# Editing a minibinder against ribonuclease H

The target is ribonuclease H from Actinomycetes.

Target sequence: MTNNEIIAATDGSSLANPGPSGWAWYVDENTWDSGGWDIATNNIAELTAVRELLIATRHTDRPILILSDSKYVINSLTKWVYSWKMRKWRKADGKPVLNQEIIQEIDSLMENRNIRMSWVNAHTGHPLNEAADSLARQAANNFSTRSAHIPGPGWTERSAK

Starting binder sequence: SLSPPELRKIFEELIAELEAKYGITLDEDEYDYLEEFFFNAKSLEEAKRDVREEFAEIAAKKQ

In silico complex, binder last:
């Protein structure tokens, strides 16, 4: 059996925070997507990139390694979520967990799947991270100028299998 | 043993210290971002360390 792990980068970009924002996930030149908003936060954009990747790949059983330059995303989805569930989604000072709804949605999408996440240093030359960053920034720019946004091809091997 | 108001004060004092050190002012999302690291850490030492590291990265991007 050959290694069939999907290696994807996710990234978010905001021109102002909050403000015009973009998200992207990238596997290769034929397998990526992006989108955005007129107004969002950078953390929402980072999380949305992960959510959209997991949605696009939900019809495959291949393992996924997600590369992210966001320690917030990594910690939220691999470390803090465990404690939040135990504390009914409250922080140490009693305040609600930031971005709870999208984090809960992502946690549900990860259920019964082989998903790993790894941190990458932003803008240090990692090809997948650079590609995702460029796409997220382009999406943010398109929403800032109210230009038409053209989505990527998505996951080209999707099937009903 | 520290109460939630005591933890909040420590966090706010730390942010004020770092804003003065780097000569910047956080926006709301940056403040909320650092707040998550502080209040979700497993110890006060980890909380302070993580906030200092992440603040430095924010400051570098603004300069």
């Amino acid at each position: 059996m050959t290694n069939n792990e999907i290696i994807a980068a996710t990234d978010g970009s905001s021109l102002a925070n909050p403000g015009p924002s973009g998200w992207a996930w990238y596997v290769d030149e034929n397998t990526w997507d992006s989108g955005g908003w007129d107004i969002a936060t950078n953390n929402i954009a980072e999380l949305t990139a992960v959510r959209e990747l997991l949605i696009a790949t939900r019809h495959t059983d291949r393992p996924i390694l997600i590369l992210s330059d966001s320690k917030y995303v990594i910690n939220s989805l691999t470390k803090w979520v465990y404690s939040w569930k135990m504390r009914k989604w409250r922080k140490a000072d009693g305040k609600p967990v930031l971005n709870q709804e999208i984090i809960q949605e992502i946690d549900s999408l990860m259920e019964n799947r082989n998903i790993r996440m790894s941190w990458v240093n932003a803008h240090t030359g990692h090809p997948l991270n650079e590609a995702a960053d460029s796409l997220a920034r382009q999406a943010a720019n398109n929403f800032s100028t109210r230009s038409a946004h053209i989505p990527g091809p998505g996951w080209t091997e999707r099937s009903a299998k | 043993s520290l109460s939630p108001p005591e933890l909040r004060k420590i966090f706010e004092e730390l942010i004020a210290e770092l804003e003065a050190k780097y000569g910047i002012t956080l926006d709301e999302d940056e403040y909320d971002y650092l707040e998550e690291f502080f209040f979700n850490a497993k110890s006060l030492e980890e909380a302070k360390r993580d906030v200092r590291e992440e603040f430095a990265e924010i400051a570098a991007k603004k300069q």

All structures and outcomes described here are computed predictions, not laboratory measurements.

## Glu54Gln

What happens when Glu54, in the binder's third helix, becomes glutamine? Computed binding goes down relative to the starting design. Glu54 forms a salt bridge with target Lys71, which a neutral amide cannot keep. That loss may contribute, but the variant's placement is too uncertain to tell.

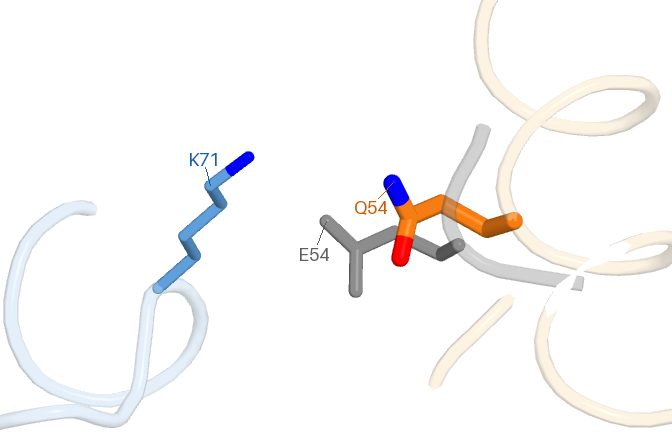
Glu54Gln beside target Lys71, with the old side chain in gray, the new one in orange and the target in blue. Only one of the repeated predictions is pictured each time, with dashes for its possible hydrogen bonds; only those that persist from model to model count as bonds in the text.

## Arg8Asp/Phe39Arg

How does the binder fare with Arg8Asp/Phe39Arg? It underperforms the starting design in silico. Arg8, in the first helix, pairs with target Asp93, while Phe39, in the second, rests against target Lys91 and Asp93. No reliable complex emerges. Either new charge could meet repulsion from this target loop, and their effects cannot be separated.

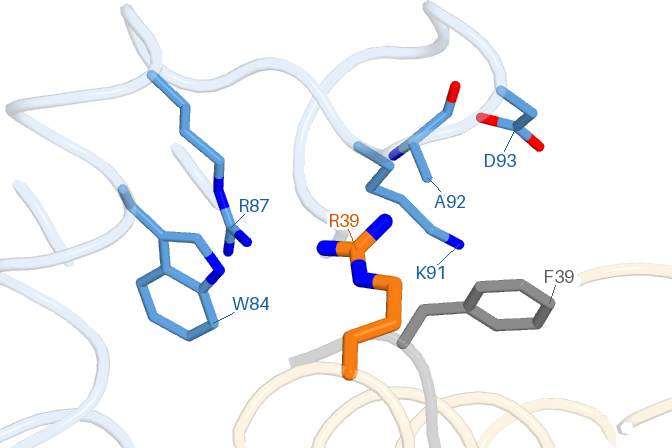
Phe39Arg with target Trp84, Arg87, Lys91, Ala92 and Asp93.

## Asp29Ile

What does Asp29Ile do near the start of the second helix? Computed binding stays about level, so the starting design remains the current lead. Aspartate hydrogen-bonds to target Asn17 and touches Thr41, whereas isoleucine lies against target Asn17 and Pro18. Nonpolar contact may offset the lost hydrogen bond, though contacts also shift elsewhere.

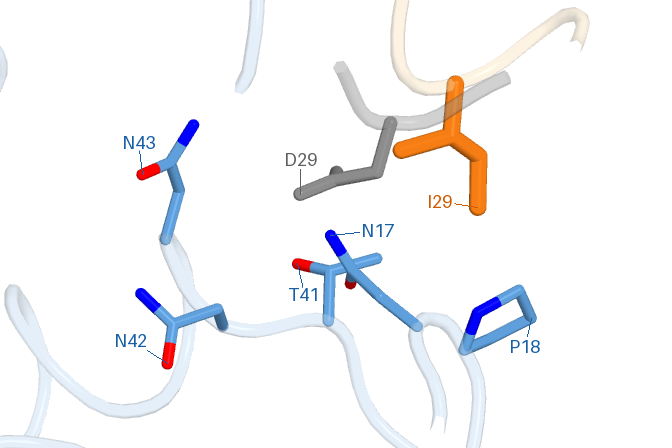
Asp29Ile with target Asn17, Pro18, Thr41 and Asn43.

## Glu36Tyr

How does Glu36Tyr, midway along the second helix, compare? It is expected to reduce affinity sharply. Glu36 lies against target Trp80 and forms a salt bridge with target Lys91. Tyrosine removes the charge and adds a large ring, so crowding is plausible, although the variant cannot be placed reliably.

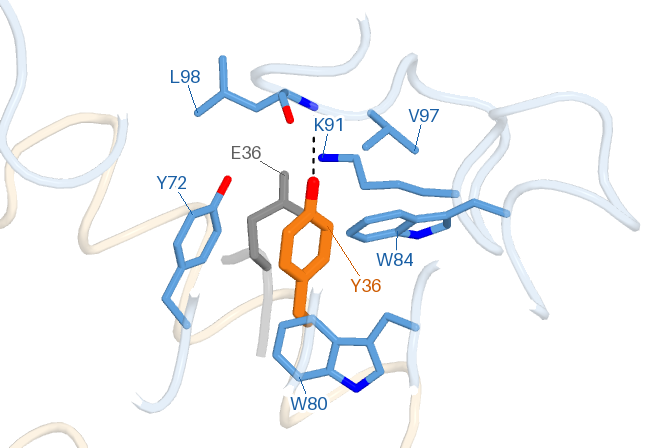
Glu36Tyr with target Tyr72, Trp80, Trp84 and Lys91.

## Asp32Asn

What follows from removing a charge with Asp32Asn? Predicted affinity hardly moves, and the edit is set aside. Both side chains reach from the second helix to target Leu98, a contact that appears not to need the charge.

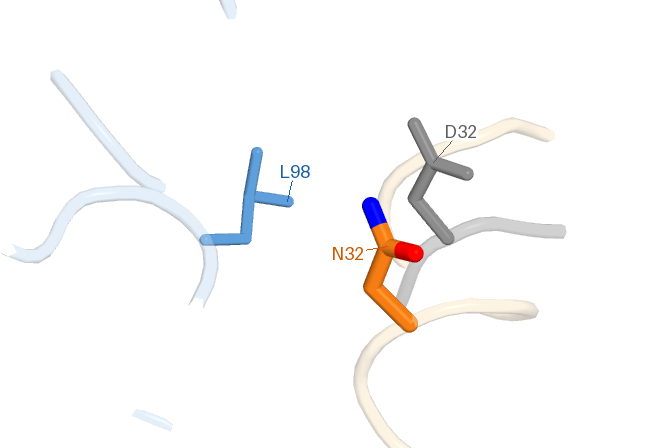
Asp32Asn beside target Leu98.

## Tyr33Trp

How does the larger ring of Tyr33Trp fare? It underperforms in silico. Binder Tyr33, in the second helix, sits against target Tyr72. Tryptophan may fit that aromatic neighbour less well, but its own contacts cannot be assigned with confidence.

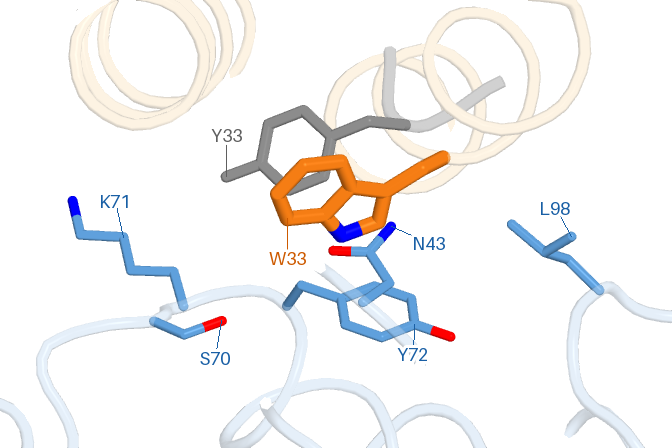
Tyr33Trp with target Asn43, Lys71, Tyr72 and Leu98.

## Tyr33Asp

What about a small, charged residue there, with Tyr33Asp? Computed binding goes down. Aspartate has no ring to lay against target Tyr72, and the bound arrangement is uncertain. Together with the tryptophan trial, this suggests a preference for a ring of about tyrosine's size.

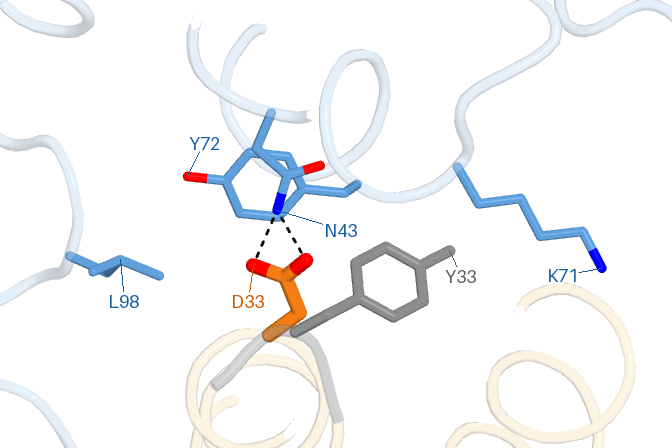
Tyr33Asp with target Asn43, Lys71, Tyr72 and Leu98.

## Glu36Asp/Glu54His

What comes of combining Glu36Asp/Glu54His? The pair roughly matches the current lead in silico and is not kept. Asp36 retains the contact with target Trp80 and the salt bridge to Lys91, and also meets target Trp84. His54 only grazes target Lys71. Either the lost salt bridge there is dispensable or the other edit compensates.

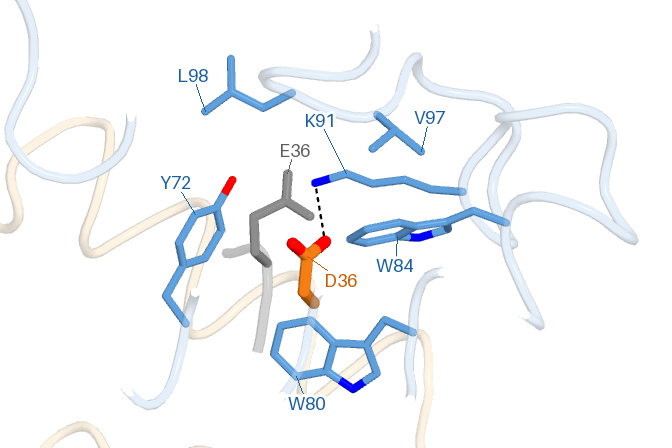
Glu36Asp with target Tyr72, Trp80, Trp84 and Lys91.

## Asn40His

What does Asn40His do at the end of the second helix? Computed binding goes up greatly, and this variant becomes the current lead. Asn40 touches target Trp80 and Trp84 and hydrogen-bonds to the latter. Histidine stays against both tryptophans but bonds to target Ser83 instead. Its flat, polar ring probably suits this aromatic patch with a hydroxyl beside it. The gain comes even though binder Arg8 loses its salt bridge to target Asp93.

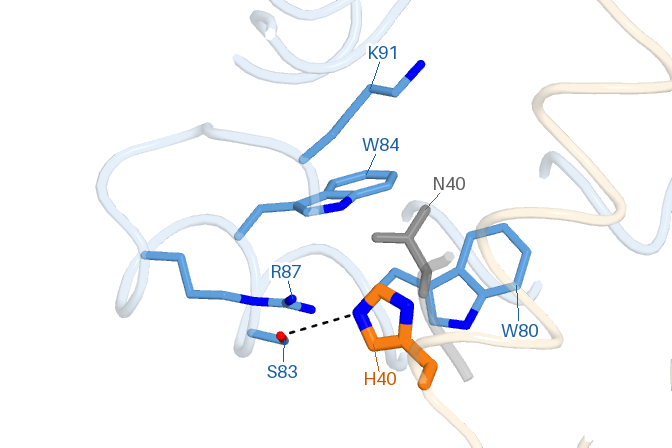
Asn40His with target Trp80, Ser83 and Trp84.

## Glu36Lys

With His40 in place, what is the effect of Glu36Lys? The charge reversal is expected to reduce affinity severely. In the current lead, Glu36 touches target Trp80 and Trp84 and hydrogen-bonds to Trp84. Lysine cannot accept that bond and might be repelled by target Lys91, though there is no dependable structure to confirm this.

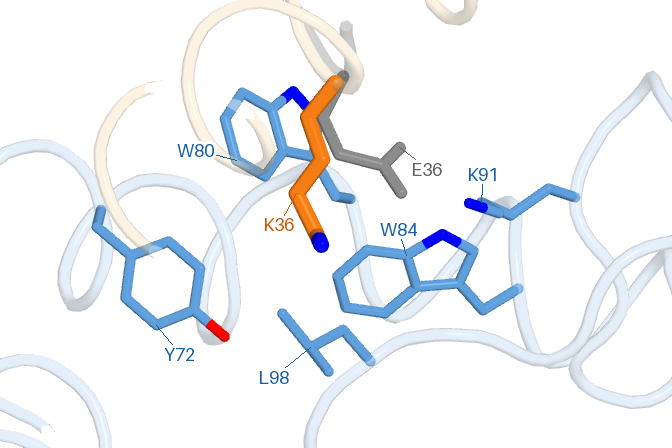
Glu36Lys with target Trp80, Trp84 and Lys91.

## Glu28Asn/Glu36Asp

How does the current lead respond to Glu28Asn/Glu36Asp? Computed binding goes down steeply. Binder position 28, early in the second helix, only brushes target Leu98 before and after. Asp36 keeps target Trp80 and gains a salt bridge to Lys91, but loses the contact and hydrogen bond with target Trp84. That loss may matter, yet aspartate is tolerated in the earlier pair, and neither edit can be blamed alone.

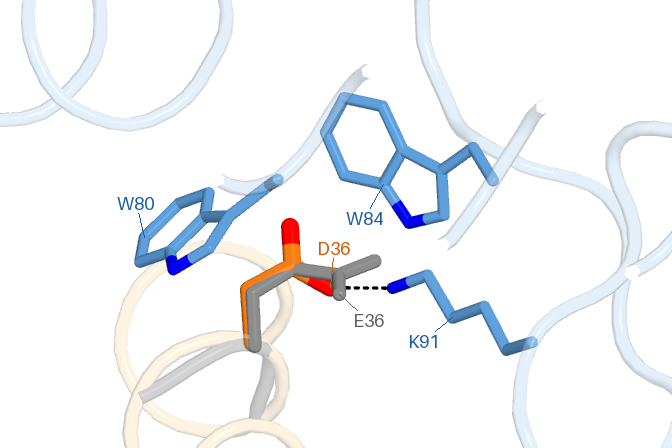
Glu36Asp with target Trp80, Trp84 and Lys91.

## Asp29Ser

What happens with Asp29Ser? The variant underperforms in silico by a wide margin. Asp29 hydrogen-bonds to target Asn17 and touches Thr41, while serine scarcely reaches Asn17. Binder Tyr33 and Phe39 also lose contact with target Lys71 and Ala92, respectively. Since isoleucine is tolerated in the starting design, serine may simply be too short to supply either polar or nonpolar contact.

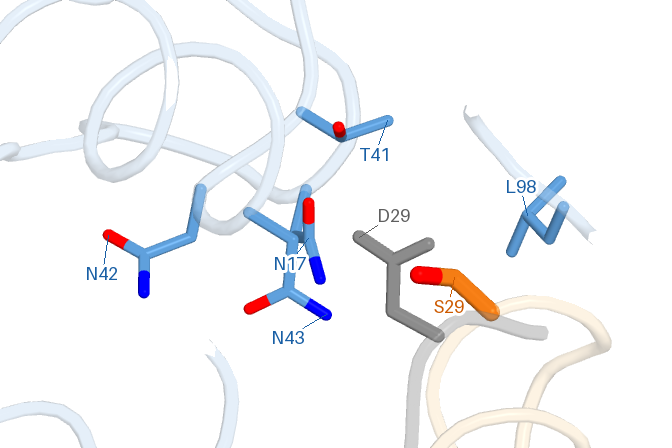
Asp29Ser with target Asn17, Thr41 and Asn43.

## Glu36Asn

Where does Glu36Asn leave the binder? It is expected to enhance affinity, and it joins His40 in the current lead. Asparagine keeps the contact with target Trp80 and the hydrogen bond to Trp84, although it lies less closely against the latter. Binder Arg8 also regains its salt bridge to target Asp93. A compact, neutral amide may suit these tryptophans because it is easier to shield from water than a charged group.

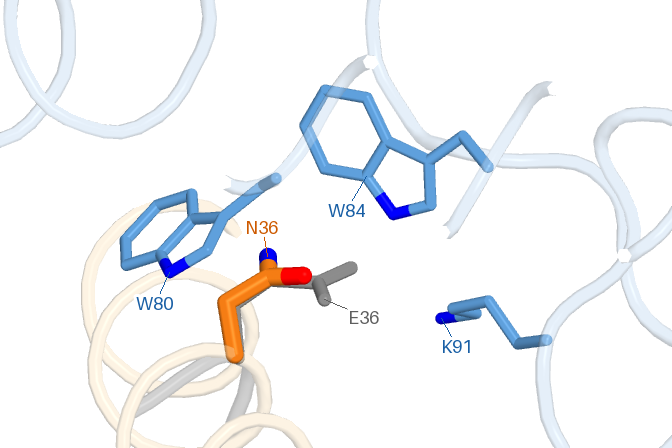
Glu36Asn with target Trp80, Trp84 and Lys91.

## Tyr33Phe

Does removing a hydroxyl with Tyr33Phe matter? Computed binding is essentially unchanged, so tyrosine stays. Phenylalanine preserves the contacts with target Lys71 and Tyr72 and adds Trp80. The ring therefore seems more important than the hydroxyl.

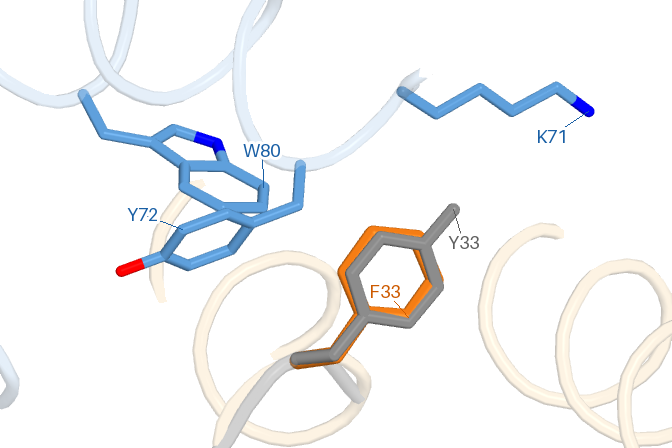
Tyr33Phe with target Lys71, Tyr72 and Trp80.

## Asp32Ser/Tyr33Trp

What results from Asp32Ser/Tyr33Trp? The pair is expected to reduce affinity greatly. In the current lead, Asp32 forms a salt bridge with target Lys91 and touches Leu98, while Tyr33 meets target Lys71 and Tyr72. The variant has no trustworthy bound arrangement. Tryptophan's earlier result makes it a suspect, but serine's share is unknown.

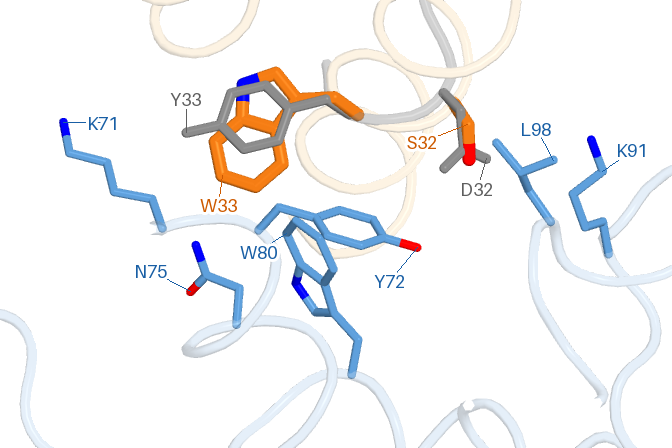
Asp32Ser/Tyr33Trp with target Lys71, Tyr72, Trp80, Lys91 and Leu98.

## Arg8Lys/Phe37Val

How does Arg8Lys/Phe37Val compare? It outperforms the current lead in silico, and both edits are carried forward. Lysine maintains the salt bridge to target Asp93, and valine, in the second helix, still touches target Trp80. Binder Asp29 gains a hydrogen bond to the backbone of target Asn43, and binder Asn36 settles against target Trp84, while binder Asp32 loses its salt bridge to target Lys91. The smaller valine may let the helix sit differently, but neither edit is tested alone.

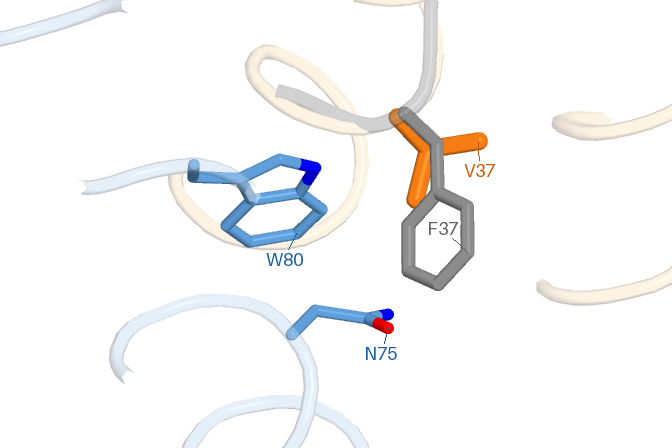
Phe37Val with target Asn75 and Trp80.

## Glu54Asp

What does shortening an acid with Glu54Asp do? Predicted affinity holds about steady, and the current lead stands. Aspartate makes only marginal contact with target Lys71, where glutamate forms a salt bridge. That bridge thus looks dispensable here, and the contacts leave the earlier glutamine result unexplained.

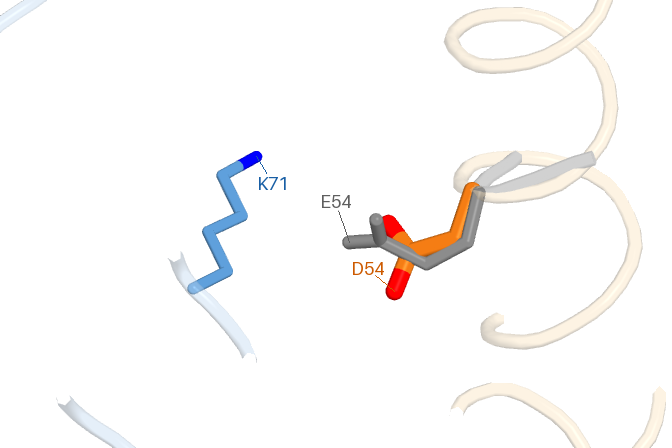
Glu54Asp beside target Lys71.

## Arg8Lys/Glu36Asn/Phe37Val/Asn40His

The best design of the series carries these four edits and far outperforms the starting design in silico, with a confidently predicted interface.

Final binder sequence: SLSPPELKKIFEELIAELEAKYGITLDEDEYDYLENVFFHAKSLEEAKRDVREEFAEIAAKKQ

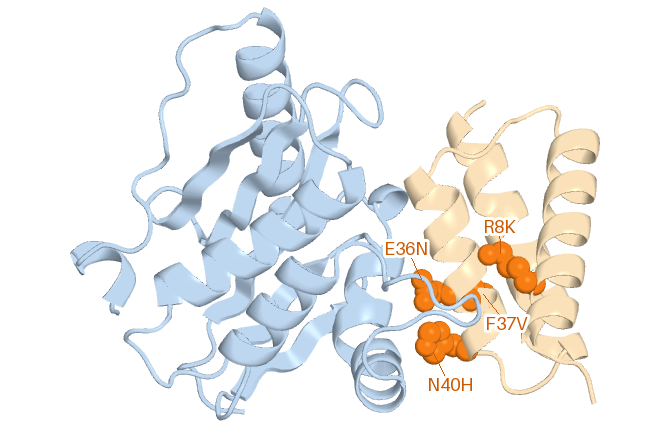
The whole final complex, with the target in pale blue, the binder in pale orange and side chains that differ from the start as orange spheres.

## What this target wants from a binder

The predictions favor an interface carried by the binder's second helix, lying against target Tyr72, Trp80 and Trp84. The clearest preferences are histidine at binder position 40, touching both tryptophans and bonding to target Ser83, and asparagine at 36, bonding to target Trp84. Binder position 33 does best with a single aromatic ring, tyrosine or phenylalanine. Valine serves at 37, at least alongside lysine at 8.

Around this core, the predictions favor a side chain at binder position 29 that reaches target Asn17, as aspartate does. The best design also pairs binder Lys8 with target Asp93, binder Glu35 with target Lys91, and binder Glu54 and Glu57 with target Lys71, though no trial shows any of these salt bridges to be essential.

On the binder, the predictions argue against tyrosine or lysine at 36, tryptophan or aspartate at 33, serine at 29 and glutamine at 54. They also disfavor Arg8Asp/Phe39Arg, Glu28Asn/Glu36Asp and Asp32Ser/Tyr33Trp as pairs.